Biochemist: The target is dihydrodipicolinate reductase, with this sequence: MKNAFVGGLLAIMSAAPAAAQDYRPVTDKAEFLSLLAGKNLSNRLYAVNLAVSPDGTIAGTGAGWDITGTWSWQDGFFCREMSWGGDPIPYNCQLVEVAGNDMRFTIDQGAGDSASFRLR

The binder is a nanobody, and its starting sequence is: DVQLVESGGGLVQAGGSLRLSCAASGFTISDAHVYWGRQAPGKGREWVSGINGDDGSKAYASSVKGRFTISRDNAKNTLYLQMNNLKPEDTALYYCAKGEIRDYLPYLYWGQGTQVTVSS

Folding the sequences together gives this model.
């Protein structure tokens, strides 16, 4: 275990309490794309702003550095591989959940840690 | 164990300068993604500036560009934030952080923070 529980704190801090408590799964690709239409994924703590495009690309910035990547929808999961400032974030399939304008991605098909974003 | 210890905060008049230091142990600062963040009273923590561990490039939040300069001293394993032309809205608890990609997610390790108070 690393020295900080940043992942656990991110899961708690990533959601406004009311919005986070109403999360529901998004397992349909068309619904996922509809929720994203015209919006980016934003996280202030990491200074992240990502465009997840219907063509299977991810592009944006985090903490002032480029994020690039690709994604696909497989068996109800968001599967992606990315680079952040040149560092690889390896391929992983994630459960997508939504609560209002908040979207949560949980690694290992929902079994692992989460990252949350505001749809803006 | 990763440790980050901030120092150099204090009370300063608007228009003044301070230099913050972050002594790092448990990792080599020249190899790491390192950041400054801050948390103003009653607000969430926000990213301020960072150095990319792979290529040494520097980035700044728009609110501090031209006034703040991030640097590091690899021999002392220390990160710095030179803050010039300080404004009352820069009043915050300032944290340094180490970034790390682990288990398919980015994580941040934070220090305890050093208080900066800018009087008008």
């Amino acid at each position: 275990m690393k020295n900080a529980f940043v992942g656990g704190l991110l899961a708690i801090m990533s959601a406004a309490p009311a919005a986070a408590q109403d999360y529901r799964p998004v397992t349909d690709k068309a619904e996922f794309l509809s929720l994203l239409a015209g919006k980016n994924l934003s996280n202030r703590l990491y200074a992240v702003n990502l465009a997840v495009s219907p063509d299977g690309t991810i592009a944006g910035t985090g903490a002032g550095w480029d994020i690039t990547g690709t994604w696909s929808w497989q068996d109800g999961f968001f599967c992606r591989e990315m680079s952040w400032g040149g560092d690889p974030i390896p391929y992983n399939c994630q459960l997508v959940e939504v609560a209002g304008n908040d979207m949560r991605f949980t690694i290992d098909q929902g079994a692992g840690d989460s990252a949350s974003f505001r749809l803006r | 164990d990763v440790q980050l210890v901030e120092s150099g905060g204090g009370l300063v008049q608007a228009g003044g300068s301070l230099r913050l230091s972050c002594a790092a142990s448990g990792f080599t600062i020249s190899d790491a993604h390192v950041y400054w963040g801050r948390q103003a009273p009653g607000k969430g923590r926000e990213w301020v500036s960072g150095i990319n561990g792979d290529d040494g490039s520097k980035a700044y939040a728009s609110s501090v560009k031209g006034r703040f300069t991030i640097s590091r001293d690899n021999a002392k394993n220390t990160l710095y934030l030179q803050m010039n032309n300080l404004k009352p809205e820069d009043t915050a608890l300032y944290y340094c952080a180490k970034g790390e990609i682990r288990d398919y997610l980015p994580y941040l390790y934070w220090g305890q923070g050093t208080q900066v108070t800018v009087s008008s």

Numbering runs sequentially along each chain and follows no antibody scheme. How does this design sit?

Structural biologist: Every structure and outcome here rests on a computed prediction of the interface, not on a measurement. The binder's CDR3 lies across largely hydrophobic side chains, including target Tyr46, Trp84, Ile89 and Ile107, and hydrogen bonds to target Asp113. CDR1 and CDR2 gather around target Trp65 and the stretch from Gly85 to Asp87. The framework joins in, with binder Arg45 against target Leu45 and binder Trp47 against target Ala47 and Ala63. Each replacement is made in the binder and judged against the parent sequence, meaning the best design so far.

Biochemist: Binder Leu105 rests against target Ile107 and Asp113. What does Leu105Ile do?

Structural biologist: The design is predicted to bind worse. No reliable pose emerges, so contacts cannot explain the loss. Isoleucine branches closer to the backbone than leucine, which may suit this loop poorly.

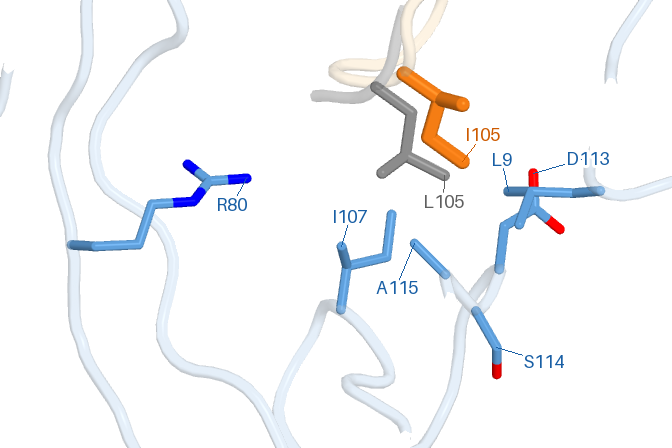
Leu105Ile near target Arg80, Ile107 and Asp113, with the old side chain gray, the new one orange and target residues blue. Here and below, any dashes link polar atoms that lie close in one sampled model; the text follows the consensus of the predictions, so the two can differ.

Biochemist: Arg102, also in CDR3, has no lasting contact with the target. How does Arg102Trp fare?

Structural biologist: Predicted binding is worse, and the nanobody's placement becomes uncertain. Exchanging a flexible, charged side chain for a bulky ring might disturb the loop, even at a position with no target partner.

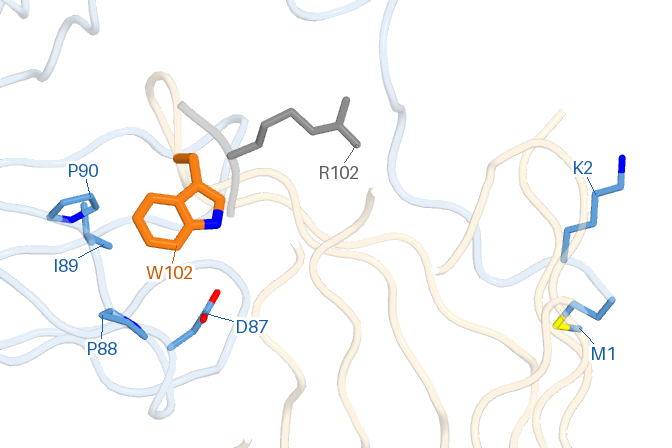
Arg102Trp with target Asp87, Pro88, Ile89 and Pro90.

Biochemist: Binder Tyr109 lies against target Asn3. What about Tyr109Val?

Structural biologist: It is predicted to bind about as well, and the parent sequence stays. The valine finds no regular partner and the pose shifts, which suggests that the tyrosine's contact contributes little.

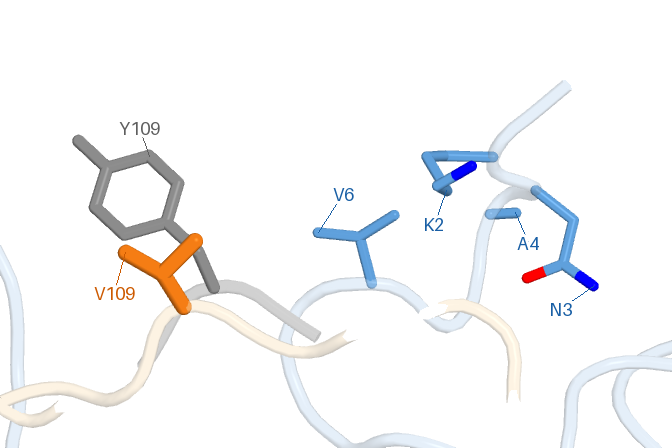
Tyr109Val with target Lys2, Asn3, Ala4 and Val6.

Biochemist: Binder Tyr107 touches target Val6 and Gly7 and hydrogen bonds to target Asp113. What follows from Tyr107Ala?

Structural biologist: This design is expected to bind worse. There is no trustworthy pose to inspect, but alanine has neither the ring nor the hydroxyl, so lost packing and hydrogen bonding are plausible causes.

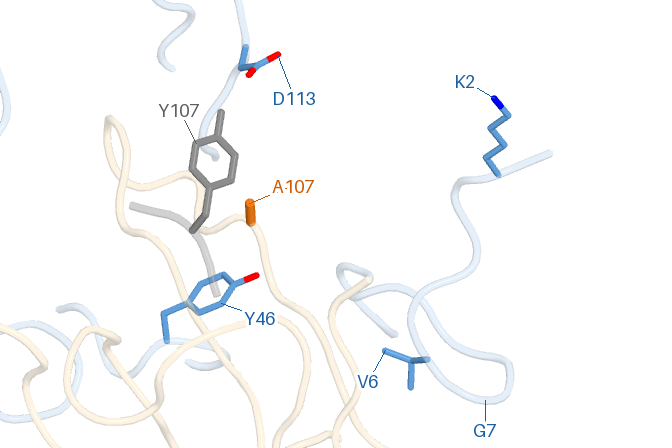
Tyr107Ala with target Val6, Gly7, Tyr46 and Asp113.

Biochemist: In CDR2, Asp54 sits close to another negative charge, target Asp87. What happens with Asp54His?

Structural biologist: It is predicted to bind better and becomes the parent sequence. The histidine fits against target Gly86 and Asp87, hydrogen bonding to the glycine's backbone and to the aspartate. Elsewhere, binder Trp110 meets target Tyr46. The gain probably comes from exchanging charge repulsion for a ring that can both pack and donate hydrogen bonds.

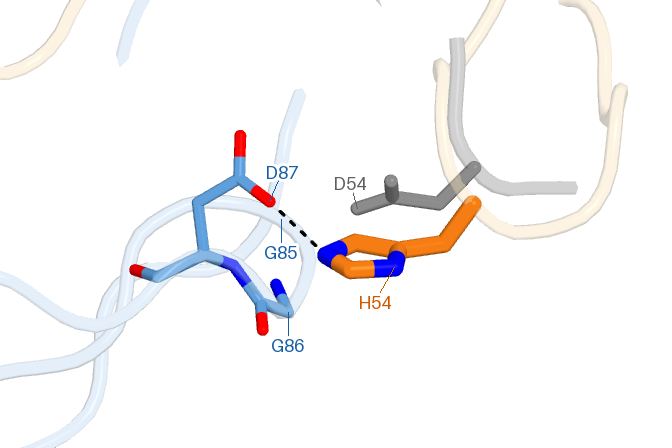
Asp54His with target Gly85, Gly86 and Asp87.

Biochemist: Gly50 in CDR2 only grazes target Trp65. What does Gly50Val change?

Structural biologist: Predicted binding is much the same, so glycine stays. Valine reaches target Ala63 and Trp65, and binder Trp110 touches target Leu45. However, binder His33 leaves target Trp84, while binder Trp47 loses its hydrogen bond to the target Ala63 backbone and its contact with target Gly64. The gains and losses may cancel.

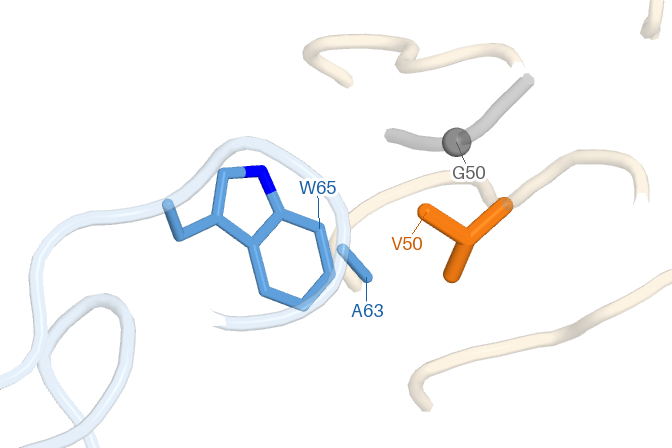
Gly50Val with target Ala63 and Trp65.

Biochemist: And Leu105Gly, at the CDR3 position that meets target Ile107 and Asp113?

Structural biologist: The prediction is for worse binding, with no dependable arrangement of the complex. Glycine removes the hydrophobic side chain and frees the backbone, and either could unsettle CDR3.

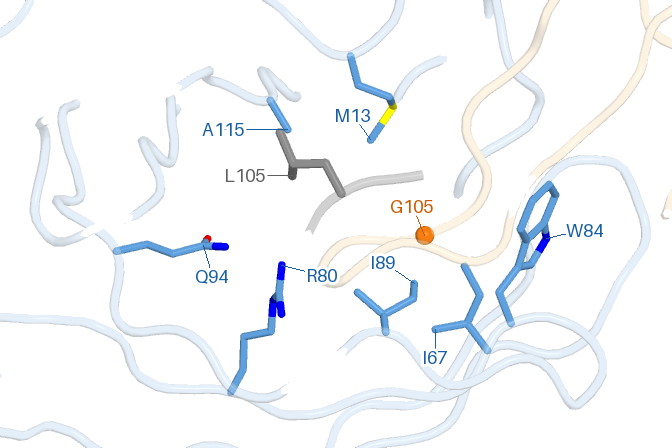
Leu105Gly laid onto the parent sequence's pose, with target Arg80, Trp84, Ile89 and Ala115.

Biochemist: Gly53 in CDR2 has no consistent partner on the target. How does Gly53Arg turn out?

Structural biologist: The design is predicted to bind better, and the arginine joins His54 in the parent sequence. It forms a salt bridge with target Asp87. Binder His33 gives up packing against target Trp65 and Asp87, and binder Trp110 moves from target Tyr46 to Leu45. The new charge pair seems to outweigh any cost of that rearrangement.

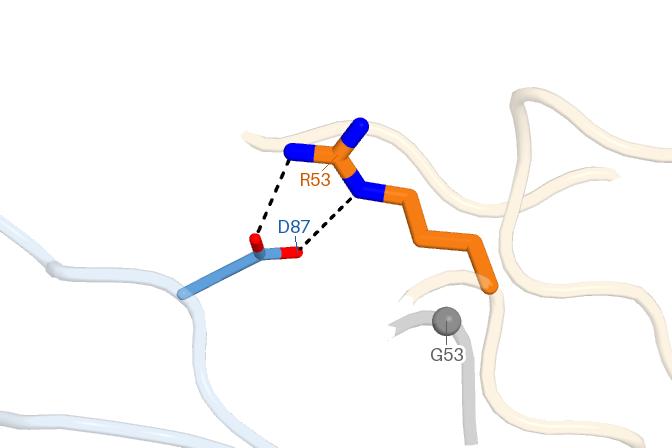
Gly53Arg with target Asp87.

Biochemist: Binder Tyr107 now leans on target Ile12 and still hydrogen bonds to target Asp113. What about Tyr107Phe?

Structural biologist: That one is predicted to bind worse. The ring settles against target Gly7, but without a hydroxyl it cannot bond to the aspartate. Together with the alanine result, this suggests that the tyrosine's polar tip matters.

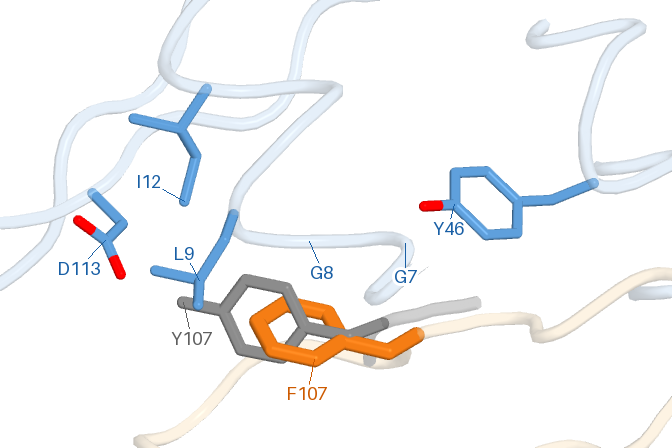
Tyr107Phe with target Gly7, Ile12, Tyr46 and Asp113.

Biochemist: Binder Arg53 pairs with target Asp87. What is the effect of Arg53Asn?

Structural biologist: Worse binding is predicted. Asparagine only brushes the aspartate, and the salt bridge is gone. A short, neutral amide apparently lacks the reach and charge that make arginine useful here.

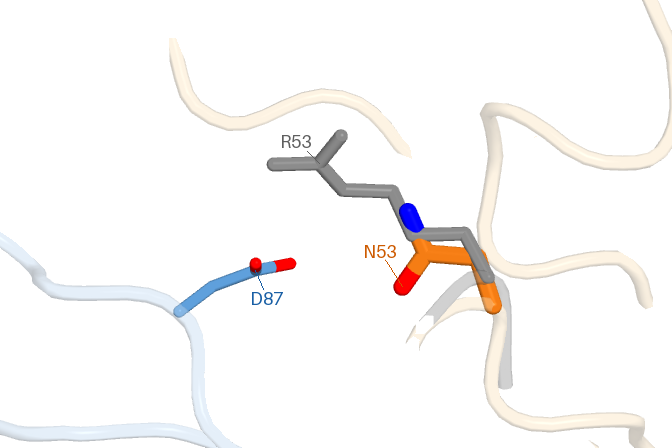
Arg53Asn with target Asp87.

Biochemist: Binder His54 lies against target Gly86 and Asp87 and hydrogen bonds to both. How does His54Gln compare?

Structural biologist: It is predicted to bind far worse. Glutamine still touches target Gly86 and bonds to target Asp87, but loses the backbone hydrogen bond and the packing against the aspartate. Binder His33 regains its packing with target Trp65 and Asp87, without rescuing the design. Histidine therefore seems to do more than remove a negative charge, perhaps because its rigid ring holds its polar atoms in place.

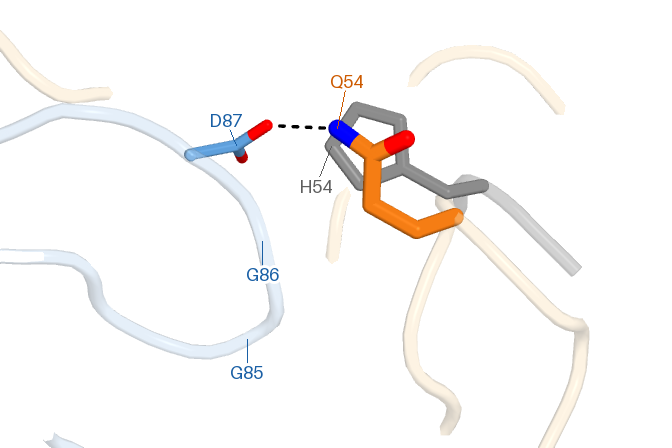
His54Gln with target Gly85, Gly86 and Asp87.

Biochemist: What does Leu105Ala do, given the leucine's contacts with target Ile107 and Asp113?

Structural biologist: Modelled binding is worse. Alanine keeps only the contact with target Ile107, which neighbouring binder Tyr104 now loses, and binder Trp110 slips from target Leu45 back to Tyr46. A methyl group is probably too small to fill the leucine's place.

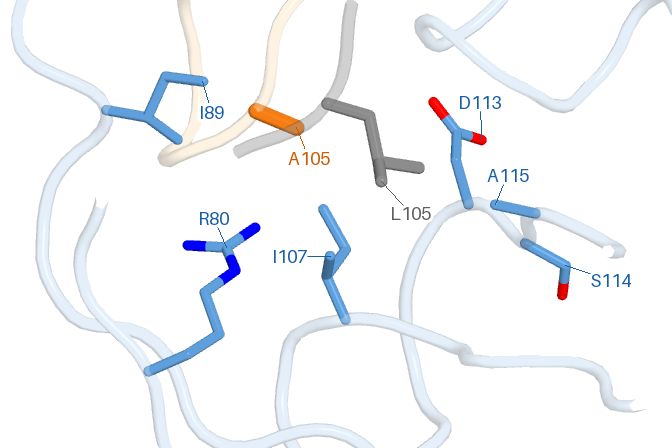
Leu105Ala with target Arg80, Ile89, Ile107 and Asp113.

Biochemist: Binder Leu105 spans target Ile107 and Asp113 in a parent sequence that now carries Gly53Arg+Asp54His. How does Leu105Ile fare in this setting?

Structural biologist: Again it is predicted to bind worse, though now there is a pose to read. Isoleucine touches target Asp113 but misses target Ile107, while binder Tyr107 picks up target Val6. Since leucine and isoleucine are the same size, shape is the likely issue.

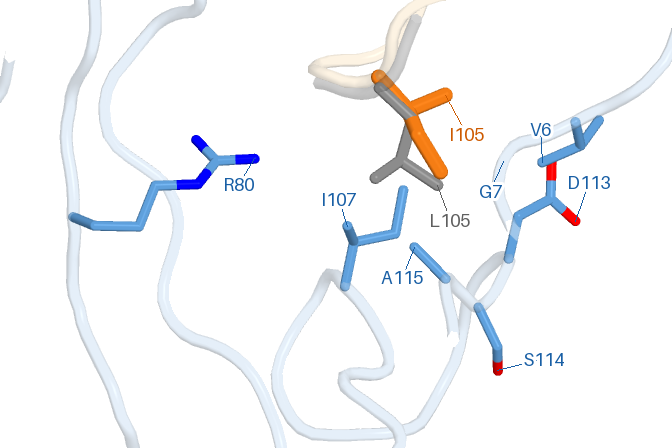
Leu105Ile with target Val6, Arg80, Ile107 and Asp113.

Biochemist: Gly99 in CDR3 makes no persistent contact with the target. What comes of Gly99Met?

Structural biologist: Better binding is predicted, and the replacement is carried into the parent sequence. Methionine reaches target Trp84, and its flexible, nonpolar side chain is well suited to an aromatic surface. Binder His33 also meets target Trp65, binder Tyr104 meets target Tyr91, and the backbone of binder Pro106 hydrogen bonds to target Tyr46. Filling this space may help seat the surrounding loops.

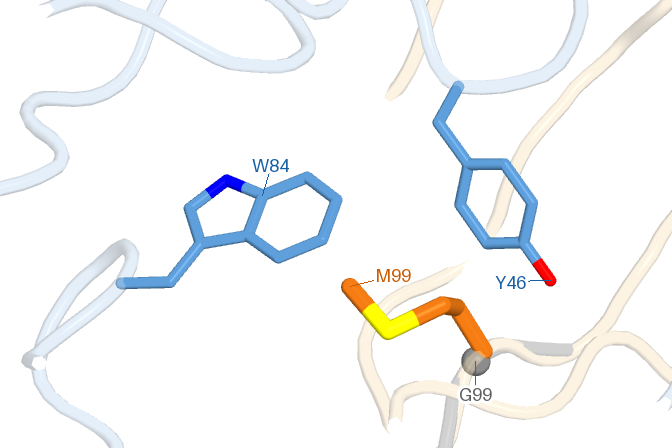
Gly99Met with target Tyr46 and Trp84.

Biochemist: In this parent sequence, binder Tyr107 engages the target through its hydrogen bond to Asp113. What does Tyr107Phe do here?

Structural biologist: It is expected to bind worse here too. Phenylalanine merely skims target Val6 and Tyr46. Binder His33 gains target Gly85, but binder Tyr35, Ile101 and Tyr104 lose target Trp65, Asp87 and Tyr91, respectively. The hydroxyl may act as an anchor that helps position the wider interface.

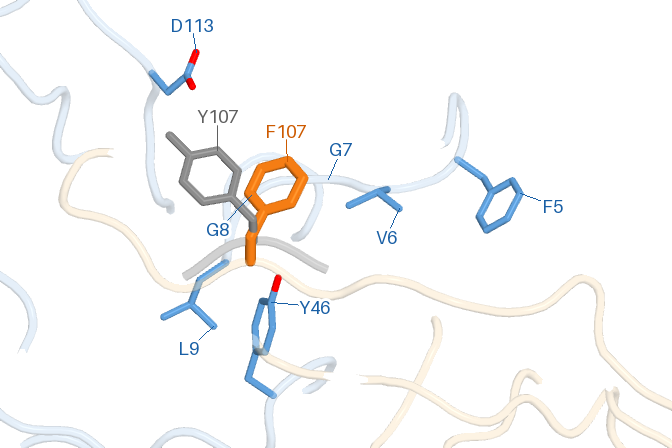
Tyr107Phe with target Val6, Gly7, Tyr46 and Asp113.

Biochemist: Binder Leu105 still sits against target Ile107 and Asp113. And Leu105Thr?

Structural biologist: That design is predicted to bind far worse. Threonine makes only glancing contact with target Arg80, Ile89 and Ile107. Binder Tyr104 loses target Tyr91 and Ile107, and binder Tyr35 loses target Trp65, although binder His33 and Trp47 gain target Gly85 and Gly64, respectively. Threonine is short and branches near the backbone, so it may combine the drawbacks of alanine and isoleucine while adding polarity.

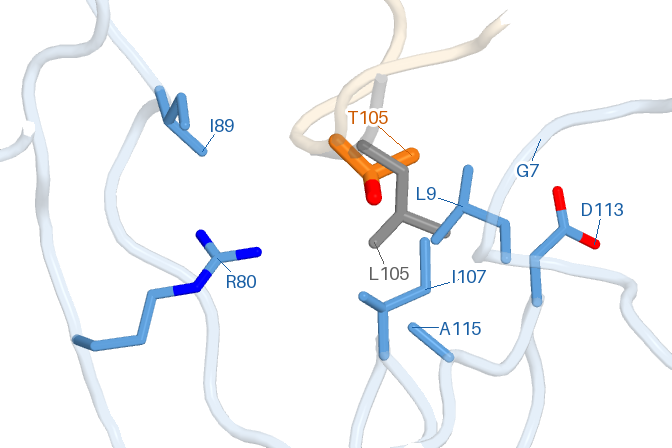
Leu105Thr with target Arg80, Ile89, Ile107 and Asp113.

Biochemist: Lys58 in CDR2 has no regular contact with the target. What about Lys58Thr?

Structural biologist: Predicted binding is essentially unchanged, and lysine stays. Threonine finds no partner either. A salt bridge between binder Glu46 and target Arg44 disappears, which suggests that this framework pairing carries little weight.

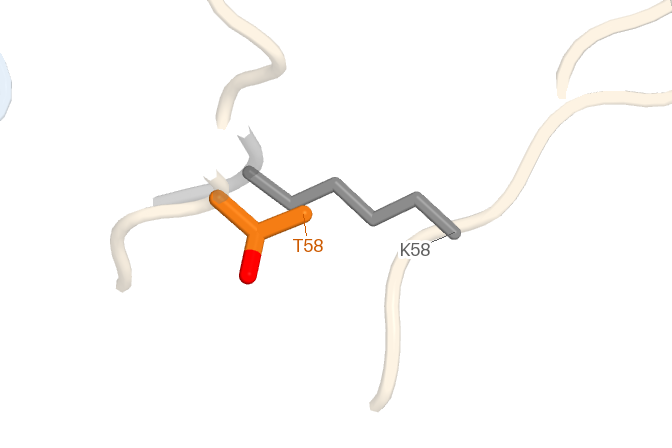
Lys58Thr, with no target residue close enough to be drawn.

Biochemist: Asn52 in CDR2 rests on target Trp65 and hydrogen bonds to the backbone of target Gly85. How does Asn52Asp do?

Structural biologist: It is predicted to bind worse. Aspartate keeps the tryptophan contact but loses the hydrogen bond. Binder His54 also loses its bond to target Gly86, and binder Glu46 its salt bridge. New bonds from binder His33 and Trp47 to the target backbone at Gly85 and Ala63 do not compensate. The likely trouble is that aspartate lacks the amide's donor group and brings negative charge back toward target Asp87.

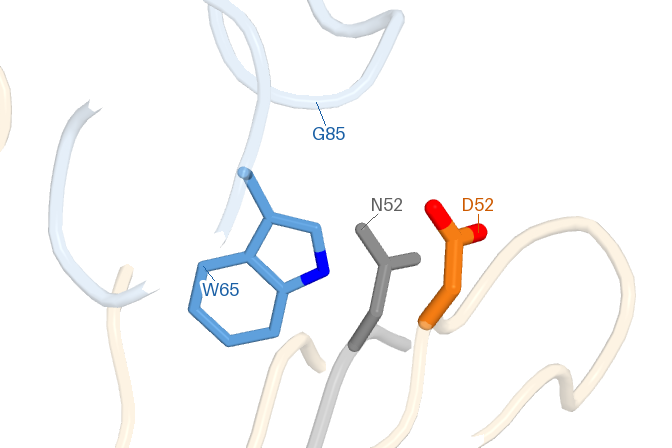
Asn52Asp with target Trp65 and Gly85.

Biochemist: Binder Gly50 is just within reach of target Trp65. What does Gly50Ala give?

Structural biologist: The design is predicted to bind about the same, so the parent sequence stands. Alanine sits against target Trp65, and binder Tyr109 touches target Asn3. Binder Tyr35 trades its packing with target Ala63 and Trp65 for a hydrogen bond to the target Leu45 backbone. As with valine, added bulk seems only to redistribute contacts.

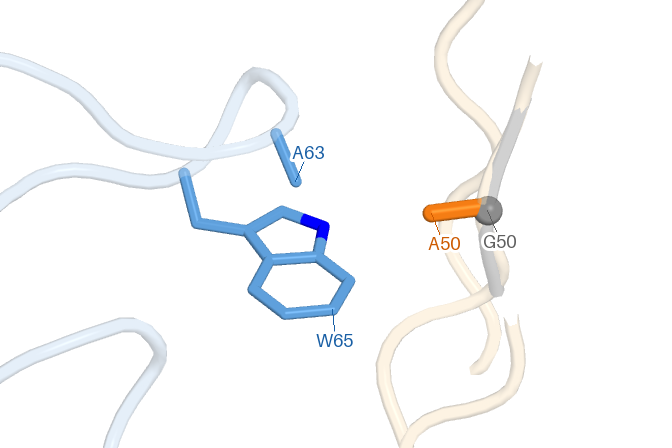
Gly50Ala with target Ala63 and Trp65.

Biochemist: Which design is best overall?

Structural biologist: The one with Gly53Arg+Asp54His+Gly99Met. It is predicted to bind far better than the starting design, although confidence in its modelled interface is moderate. Its sequence is: DVQLVESGGGLVQAGGSLRLSCAASGFTISDAHVYWGRQAPGKGREWVSGINRHDGSKAYASSVKGRFTISRDNAKNTLYLQMNNLKPEDTALYYCAKMEIRDYLPYLYWGQGTQVTVSS

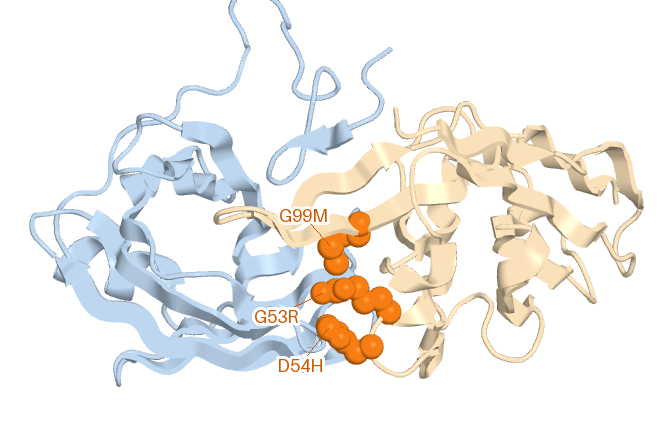
The whole final complex, with the target pale blue, the binder pale orange and the side chains of Gly53Arg+Asp54His+Gly99Met as orange spheres.

Biochemist: What does this target want from a binder?

Structural biologist: Around target Gly85 to Asp87, the predictions favor positive charge and well-placed hydrogen bond donors. In the binder, that means an amide at 52, arginine at 53 for the salt bridge, and histidine at 54 for both packing and hydrogen bonding. In CDR3, they favor methionine at 99 against target Trp84, leucine at 105 across target Ile107 and Asp113, and tyrosine at 107 with its hydroxyl bonded to target Asp113.

They disfavor acidic side chains at binder positions 52 and 54, and tryptophan at 102. Even conservative-looking replacements cost predicted binding where the fit is specific, as with isoleucine at 105 or phenylalanine at 107, and smaller residues there also lose. The replacements at 50, 58 and 109 make little difference, so an added contact is not enough in itself. The predicted gains come from turning a repulsive neighbour into a partner and from giving unengaged glycines side chains that complement the nearby target surface.